# Nanobody mutations against a putative sugar diacid recognition domain

The target was a putative sugar diacid recognition domain-containing protein from Bacillales.

Target sequence: MHITEELAYPIIEKLKTIVHYNINIMNESGVIVASTDSTRINQVHEGALYVLKQKSSLIIFENDLDKYHGSKEGINLPIEFMGEIIGVVGVTGSPWNWISL

Starting nanobody, numbered sequentially rather than by an antibody scheme: QVQLQESGGGLEQAGDSLRLSCAASGLILNVIASGWFRQAPGKEREFVAYIKYDDDSTYYTNSVKGRFTISRDNAKNTVYLQMNSLKPEDTAVYYCARINKVRYGSYWTPALYWGQGTQVTVSS

The two are predicted to dock like this:
Amino acid sequence: MHITEELAYPIIEKLKTIVHYNINIMNESGVIVASTDSTRINQVHEGALYVLKQKSSLIIFENDLDKYHGSKEGINLPIEFMGEIIGVVGVTGSPWNWISL
Amino acid sequence: QVQLQESGGGLEQAGDSLRLSCAASGLILNVIASGWFRQAPGKEREFVAYIKYDDDSTYYTNSVKGRFTISRDNAKNTVYLQMNSLKPEDTAVYYCARINKVRYGSYWTPALYWGQGTQVTVSS
């Protein structure tokens, strides 16, 4: 199973009710297939490539931006289905702000 | 759970130096980054500095570059902010913060913890 637009947008709609930051969904090739910022769609997200290759979450800080072309500050998490990573979900914003209480 | 305790705040004169400490208790492994923030009266909390644990790289807000230094001591589970050449505009409550990895299924997600703050007052 892999992430398509049809699967990705329902995920975004649910997450929008919880977080106030831009959300990106990347497919198994690291391409943004859905986003709350439509200008980002169809671009490669190099942070997502890291998540897919390393099978690990990734936080991107301000001084990491040169390492991950097409990425912004934020957190990128694997989307797992039946033991397989099928895509990546990214939340944009300073890592220090997104879990503020 | 992680608890953070700042110490070392006080009243200083402009041009003086002060070192803040942030001791952490609880989960001491899997730290991603530590940072310092400050909040002056009537202002929003602002970023001061952070240090990333993977490569010890540091990042500072412009107004403190060359004057403040963030560092860490892993044996004491403590992060420091060395503040040199203090100015009255450095007057604020200083908060430390920490991002740890916490378990999330087969992967991890970040968790952010904040200290209670320590007052720094700089008189002219």

All structures and binding outcomes here were predicted from modeled complexes, not measured.

## Round 1: G35I

The G35I mutant was predicted to bind less avidly than the starting design. Gly35, in CDR1, had only grazed target Trp96. Isoleucine reached target Phe61, but the nanobody shifted, with its Ala33 losing Phe61 and its Tyr50 and Ala97 losing Trp96. Fresh contacts elsewhere evidently did not compensate, suggesting little room for a branched side chain beside these aromatic rings. Glycine stayed.

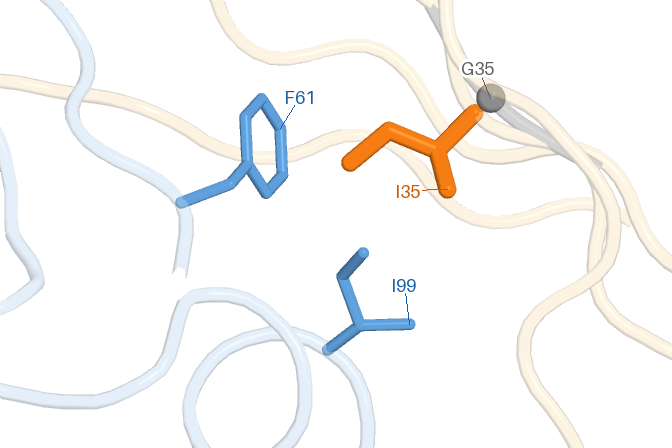
G35I near target Phe61 and Ile99, with the old binder laid onto the new pose, the old side chain gray, the new one orange and target residues blue. Only one of the repeated predictions is pictured each time, with dashes for its possible hydrogen bonds; the discussion ignores those that don't recur across predictions.

## Round 2: T58S

Basically, T58S pushed predicted binding nowhere. Thr58, in CDR2, just brushed target Asn63, and serine made no lasting contact. The methyl group that distinguishes the two probably did little at the interface, and the starting design remained the best so far.

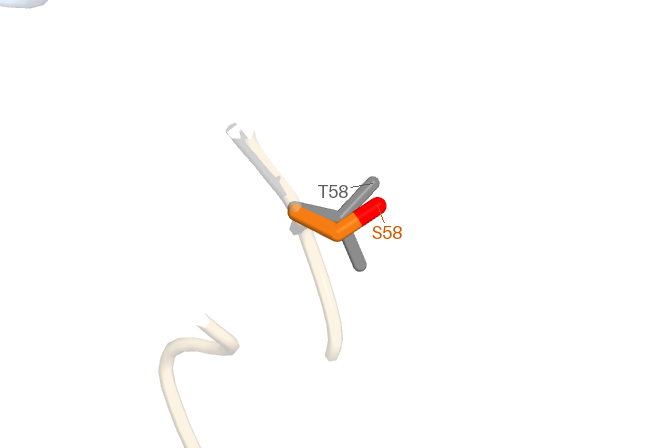
T58S, with the old binder laid onto the new pose and no target residue near enough to draw.

## Round 3: A33V

Predicted affinity for the A33V variant went down sharply. Ala33, in CDR1, lay against both Phe61 and Trp96 of the target, whereas valine kept only Trp96. A methyl group can tuck in beside two rings where a branched side chain cannot, so the likely problem was fit. Alanine was retained.

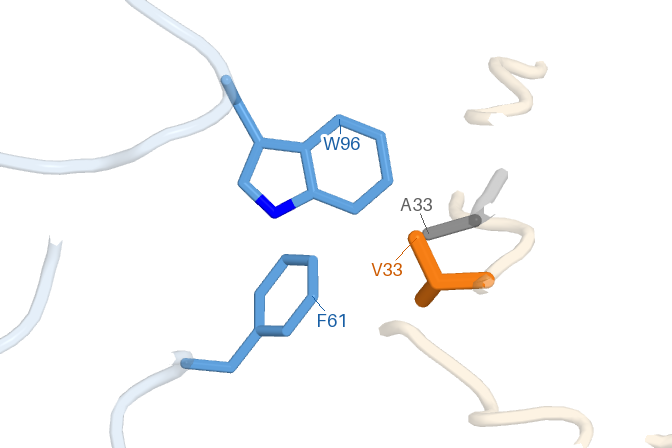
A33V beside target Phe61 and Trp96.

## Round 4: P110I

The P110I mutant was expected to bind far less avidly than the best design so far. Pro110, in CDR3, rested on a hydrophobic patch formed by target Ile59, Ile75 and Trp98. The mutant could not be placed reliably, so its contacts were unknown. Isoleucine is amply hydrophobic, which suggested that proline's compact shape or its restraint on the loop mattered. Proline stayed.

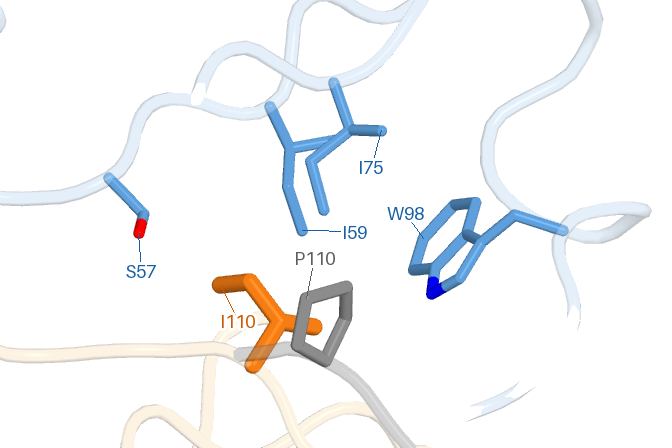
P110I with target Ser57, Ile59, Ile75 and Trp98.

## Round 5: K52A

K52A pushed predicted binding steeply downward. Lys52, in CDR2, leaned on target Phe61 and formed a salt bridge with target Asp64, although it also lay near the like charge of target Lys67. The alanine variant had no trustworthy binding geometry. Truncation removed both the aliphatic stem and the charged tip, so either loss could have been responsible. Lysine was kept.

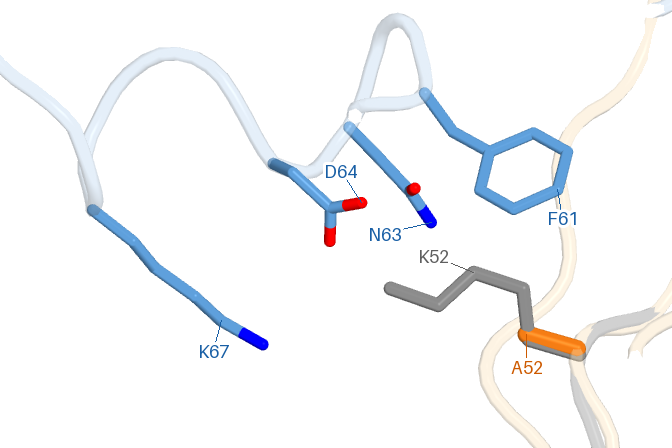
K52A laid onto the earlier design's pose, with target Phe61, Asn63, Asp64 and Lys67.

## Round 6: Y107H

Predicted affinity for the Y107H variant stayed about the same. Tyr107, in CDR3, spread across target Lys55, Pro78, Glu80 and Ile85. The smaller histidine touched only Pro78, while binder Ser106 picked up a hydrogen bond to Glu80. Either that bond offset the lost packing, or the packing was worth little to begin with. The mutation was not carried forward.

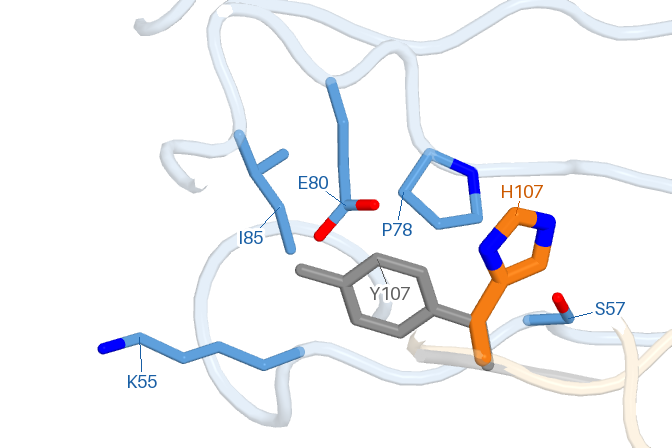
Y107H with target Lys55, Ser57, Pro78, Glu80 and Ile85.

## Round 7: Y59F

The Y59F mutant was predicted to bind much as the best design so far did. Binder Tyr59, in CDR2, sat against target Glu62, and phenylalanine did the same. The ring apparently supplied the contact without help from the hydroxyl. With nothing gained, tyrosine remained.

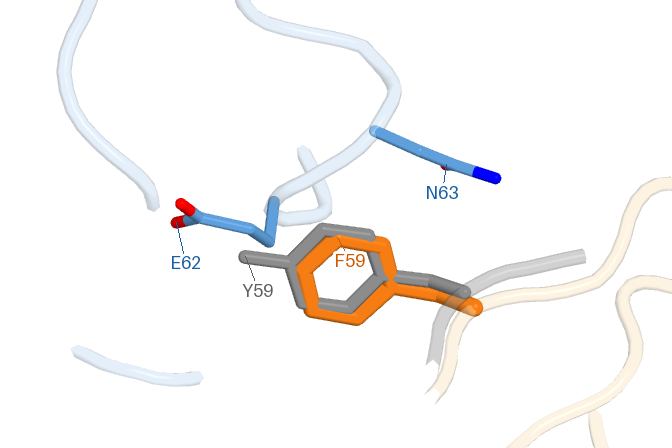
Y59F beside target Glu62 and Asn63.

## Round 8: K52Q

In the model, K52Q drove binding far downward. Glutamine preserves some of lysine's length and can donate hydrogen bonds, but it cannot form the salt bridge with target Asp64. As with alanine, no dependable pose emerged. Together the two variants suggested that this CDR2 site needed the positive charge, the full reach of lysine across target Phe61, or both. Lys52 stayed.

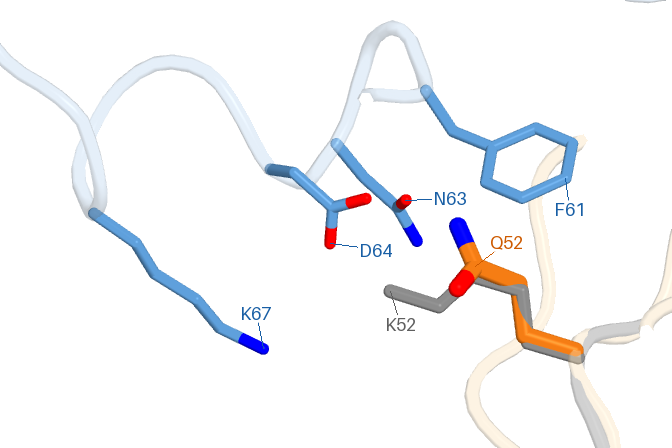
K52Q laid onto the earlier design's pose, with target Phe61, Asn63, Asp64 and Lys67.

## Round 9: I32V

Predicted affinity for the I32V variant went up. Ile32, in CDR1, had packed against target Ile59 and Phe61. Valine, one carbon smaller, kept Ile59 and exchanged Phe61 for target Ile75.

CDR3 also gained contacts. Its Arg103 formed a salt bridge with target Glu80, its Ser106 made a backbone-to-backbone hydrogen bond with the same residue, and its Tyr104 settled against target Lys14. The smaller side chain may have let the nanobody sit more snugly on the hydrophobic strand residues, bringing CDR3 into reach of these partners. The I32V mutant became the best design so far.

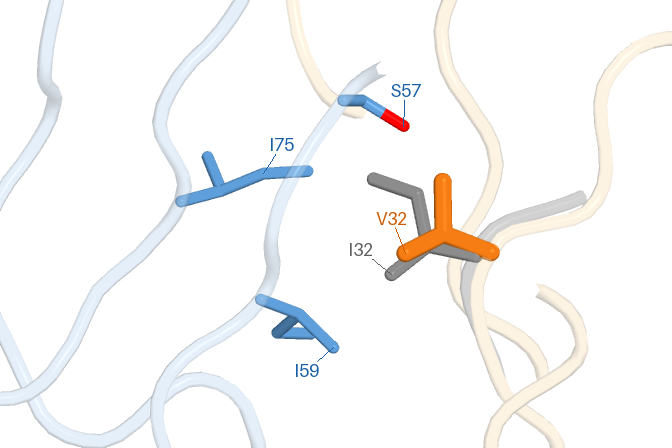
I32V with target Ser57, Ile59 and Ile75, the old binder laid onto the new pose.

## Round 10: L29S

The L29S mutant was expected to bind far less avidly than the I32V design. Neither leucine nor serine at this CDR1 position made a persistent target contact, yet the nanobody moved. Its Val32 left target Ile75 for Phe61, and its Lys52 lost the packing and backbone hydrogen bond it had been making with target Ile59. Binder Tyr50 gained hydrogen bonds to the backbone of target Glu62 and Asn63.

Direct contacts did not explain the result. Leu29 may have supported the shape of CDR1 from within, a job ill suited to a small polar residue. It was retained.

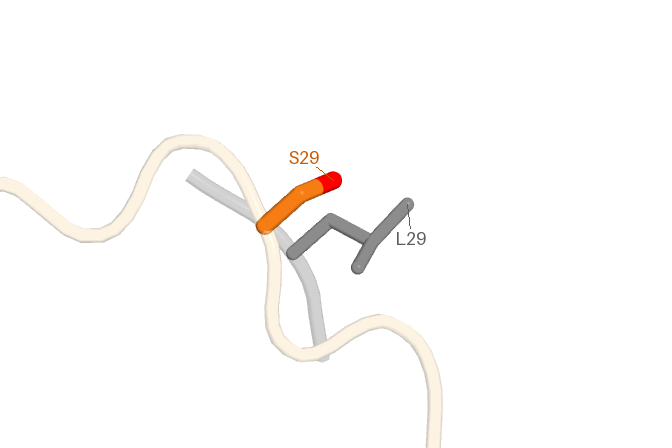
L29S, with the old binder laid onto the new pose and no target residue within drawing range.

## Round 11: Y50L

Basically, Y50L pushed predicted binding a long way downward. Binder Tyr50, in CDR2, contacted target Phe61 and Trp96 and hydrogen-bonded to target Asn63. Leucine held only Phe61. Binder Ala33, Tyr59 and Ala97 also lost their contacts with Phe61, Asn63 and Trp96, respectively, and gains elsewhere, including framework Phe47 on Trp96, did not make up the difference. The site seemed to want a broad ring with a polar tip, though this mutation could not separate the two features. Tyrosine stayed.

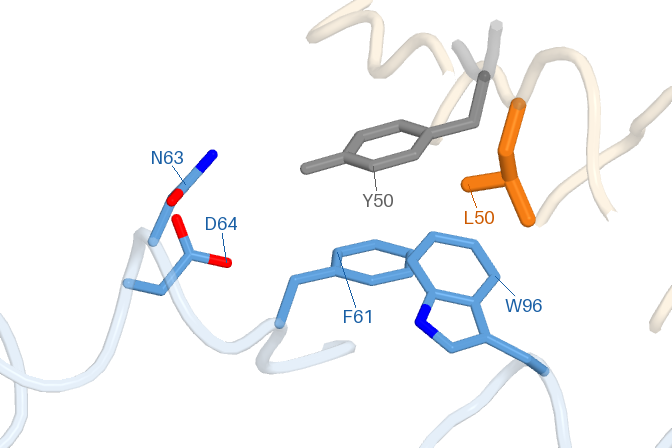
Y50L with target Phe61, Asn63, Asp64 and Trp96.

## Round 12: Y104P

Predicted affinity for the Y104P variant fell substantially. Tyr104, in CDR3, both packed against and hydrogen-bonded to Lys14 on a target helix, while proline had no stable partner. The complex rearranged much as it had with L29S, with binder Val32 losing target Ile75 and binder Lys52 losing target Ile59. Removing the ring probably released a foothold on the helix, and proline may also have bent the loop. The mutation was discarded.

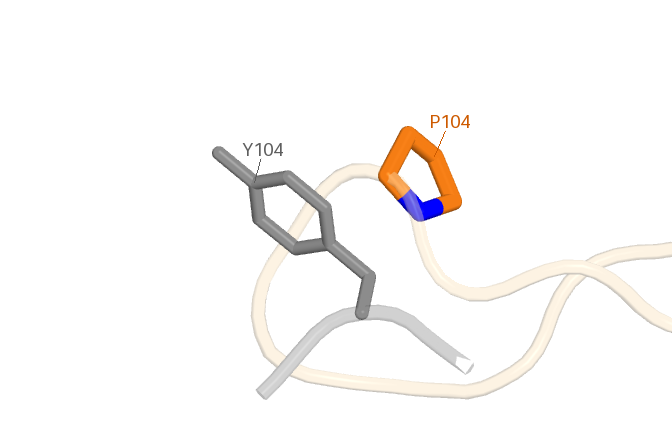
Y104P, with the old binder laid onto the new pose and no target residue close enough to show.

## Round 13: P110I

The P110I mutant, now made with Val32 present, was predicted to bind far less avidly than the best design so far. Here Pro110 had rested on target Ile75, Val91 and Trp98. Isoleucine kept Ile75 and Trp98 but traded Val91 for target Ile59. Meanwhile binder Val32 lost Ile75, and binder Lys52 lost Ile59 and came near the like charge of target Lys67. As in round 4, hydrophobicity seemed no substitute for proline's shape and stiffness, and Pro110 stayed.

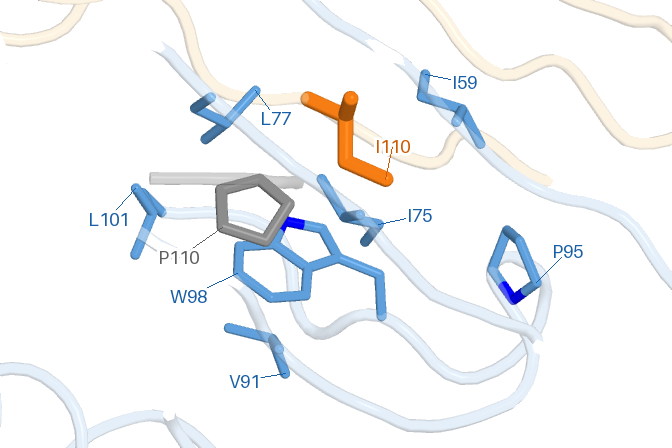
P110I among target Ile59, Ile75, Leu77, Val91, Pro95 and Trp98.

## Round 14: T109L

T109L sent computed binding sharply downward. Thr109, in CDR3, nestled against Leu15 and Ile18 on the target helix. Leucine touched only Leu15, and the neighboring binder Pro110 lost target Val91. Although the surface was hydrophobic, the longer side chain probably fitted poorly and lifted this stretch of loop. Threonine was kept.

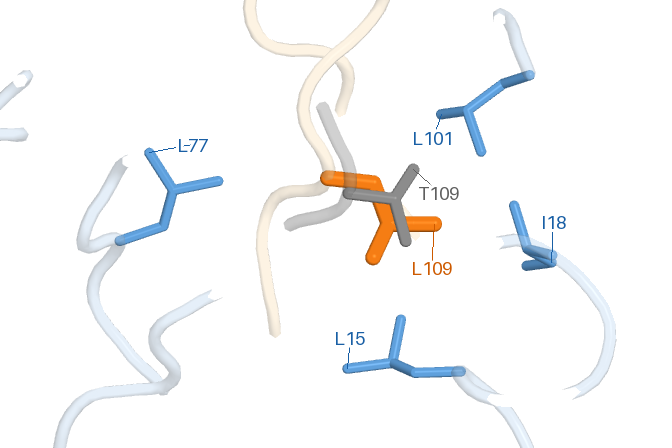
T109L with target Leu15, Ile18, Leu77 and Leu101.

## Round 15: Y104F

Predicted affinity for the Y104F variant rose. Without its hydroxyl, this CDR3 residue gave up the hydrogen bond to target Lys14, but the ring stayed against that residue and also reached target Ile18. The gain came even though binder Ser106 lost its hydrogen bonds to target Glu80 and binder Thr109 lost target Leu15.

Taken with Y104P, this suggested that the ring was the useful part, lying on the lysine's aliphatic stem and a nearby isoleucine. An exposed hydrogen bond often contributes little because water competes for it. The design carrying I32V and Y104F became the best so far.

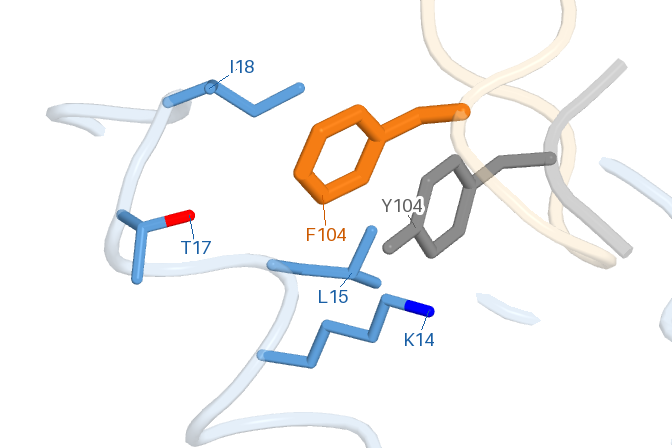
Y104F with target Lys14, Leu15, Thr17 and Ile18.

## Round 16: R98H

The R98H mutant was expected to bind less avidly than the best design so far. Arg98, in CDR3, made only glancing contact with target Trp96, and histidine made none that persisted. The larger losses were elsewhere, as binder Val32 came off target Ile59 and Ile75 and binder Phe104 came off target Lys14. Arginine may have helped organize the loops, though its own target contact did not account for the drop. It was retained.

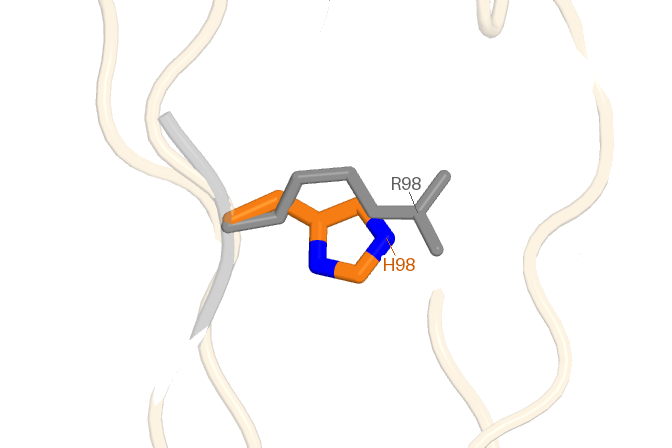
R98H, with the old binder laid onto the new pose and no target residue near enough to draw.

## The final design and what the target wants

The best design overall carried I32V and Y104F. It was predicted to bind far better than the starting nanobody, with a confidently modeled interface.

Final sequence: QVQLQESGGGLEQAGDSLRLSCAASGLILNVVASGWFRQAPGKEREFVAYIKYDDDSTYYTNSVKGRFTISRDNAKNTVYLQMNSLKPEDTAVYYCARINKVRFGSYWTPALYWGQGTQVTVSS

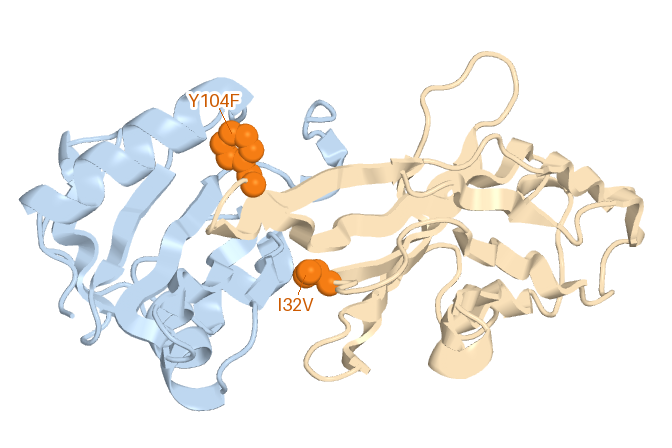
The whole final complex, with the target pale blue, the binder pale orange and the side chains changed by I32V and Y104F as orange spheres.

The predictions favored small, closely fitting side chains over the target's hydrophobic center. Binder Val32 met target Ile59 and Ile75, Ala33 met Ile59 and Phe61, and Pro110 covered Ile75, Val91 and Trp98. Target Trp96 was surrounded by binder Phe37, Tyr50, Ala97, Ile99 and Leu112, of which only Tyr50 was tested.

In CDR2, the models preferred tyrosine at 50, spanning target Phe61 and Trp96 while hydrogen-bonding to Asn63, and lysine at 52, lying along target Ile59 and Phe61 and pairing with Asp64. In CDR3, they favored a nonpolar aromatic ring at 104 against target Lys14 and Ile18, with a compact threonine at 109 also on Ile18. Binder Arg103 added a salt bridge to target Glu80, although its contribution was never isolated. Conservative changes at binder positions 58, 59 and 107 were tolerated in the starting design.

The predictions argued against extra bulk at binder positions 33, 35 and 109, and against giving up Pro110, the tyrosine at 50, the long charged side chain at 52 or the aromatic ring at 104. They also favored leaving binder Leu29 and Arg98 alone, since both hardly touched the target yet appeared to support the residues that did.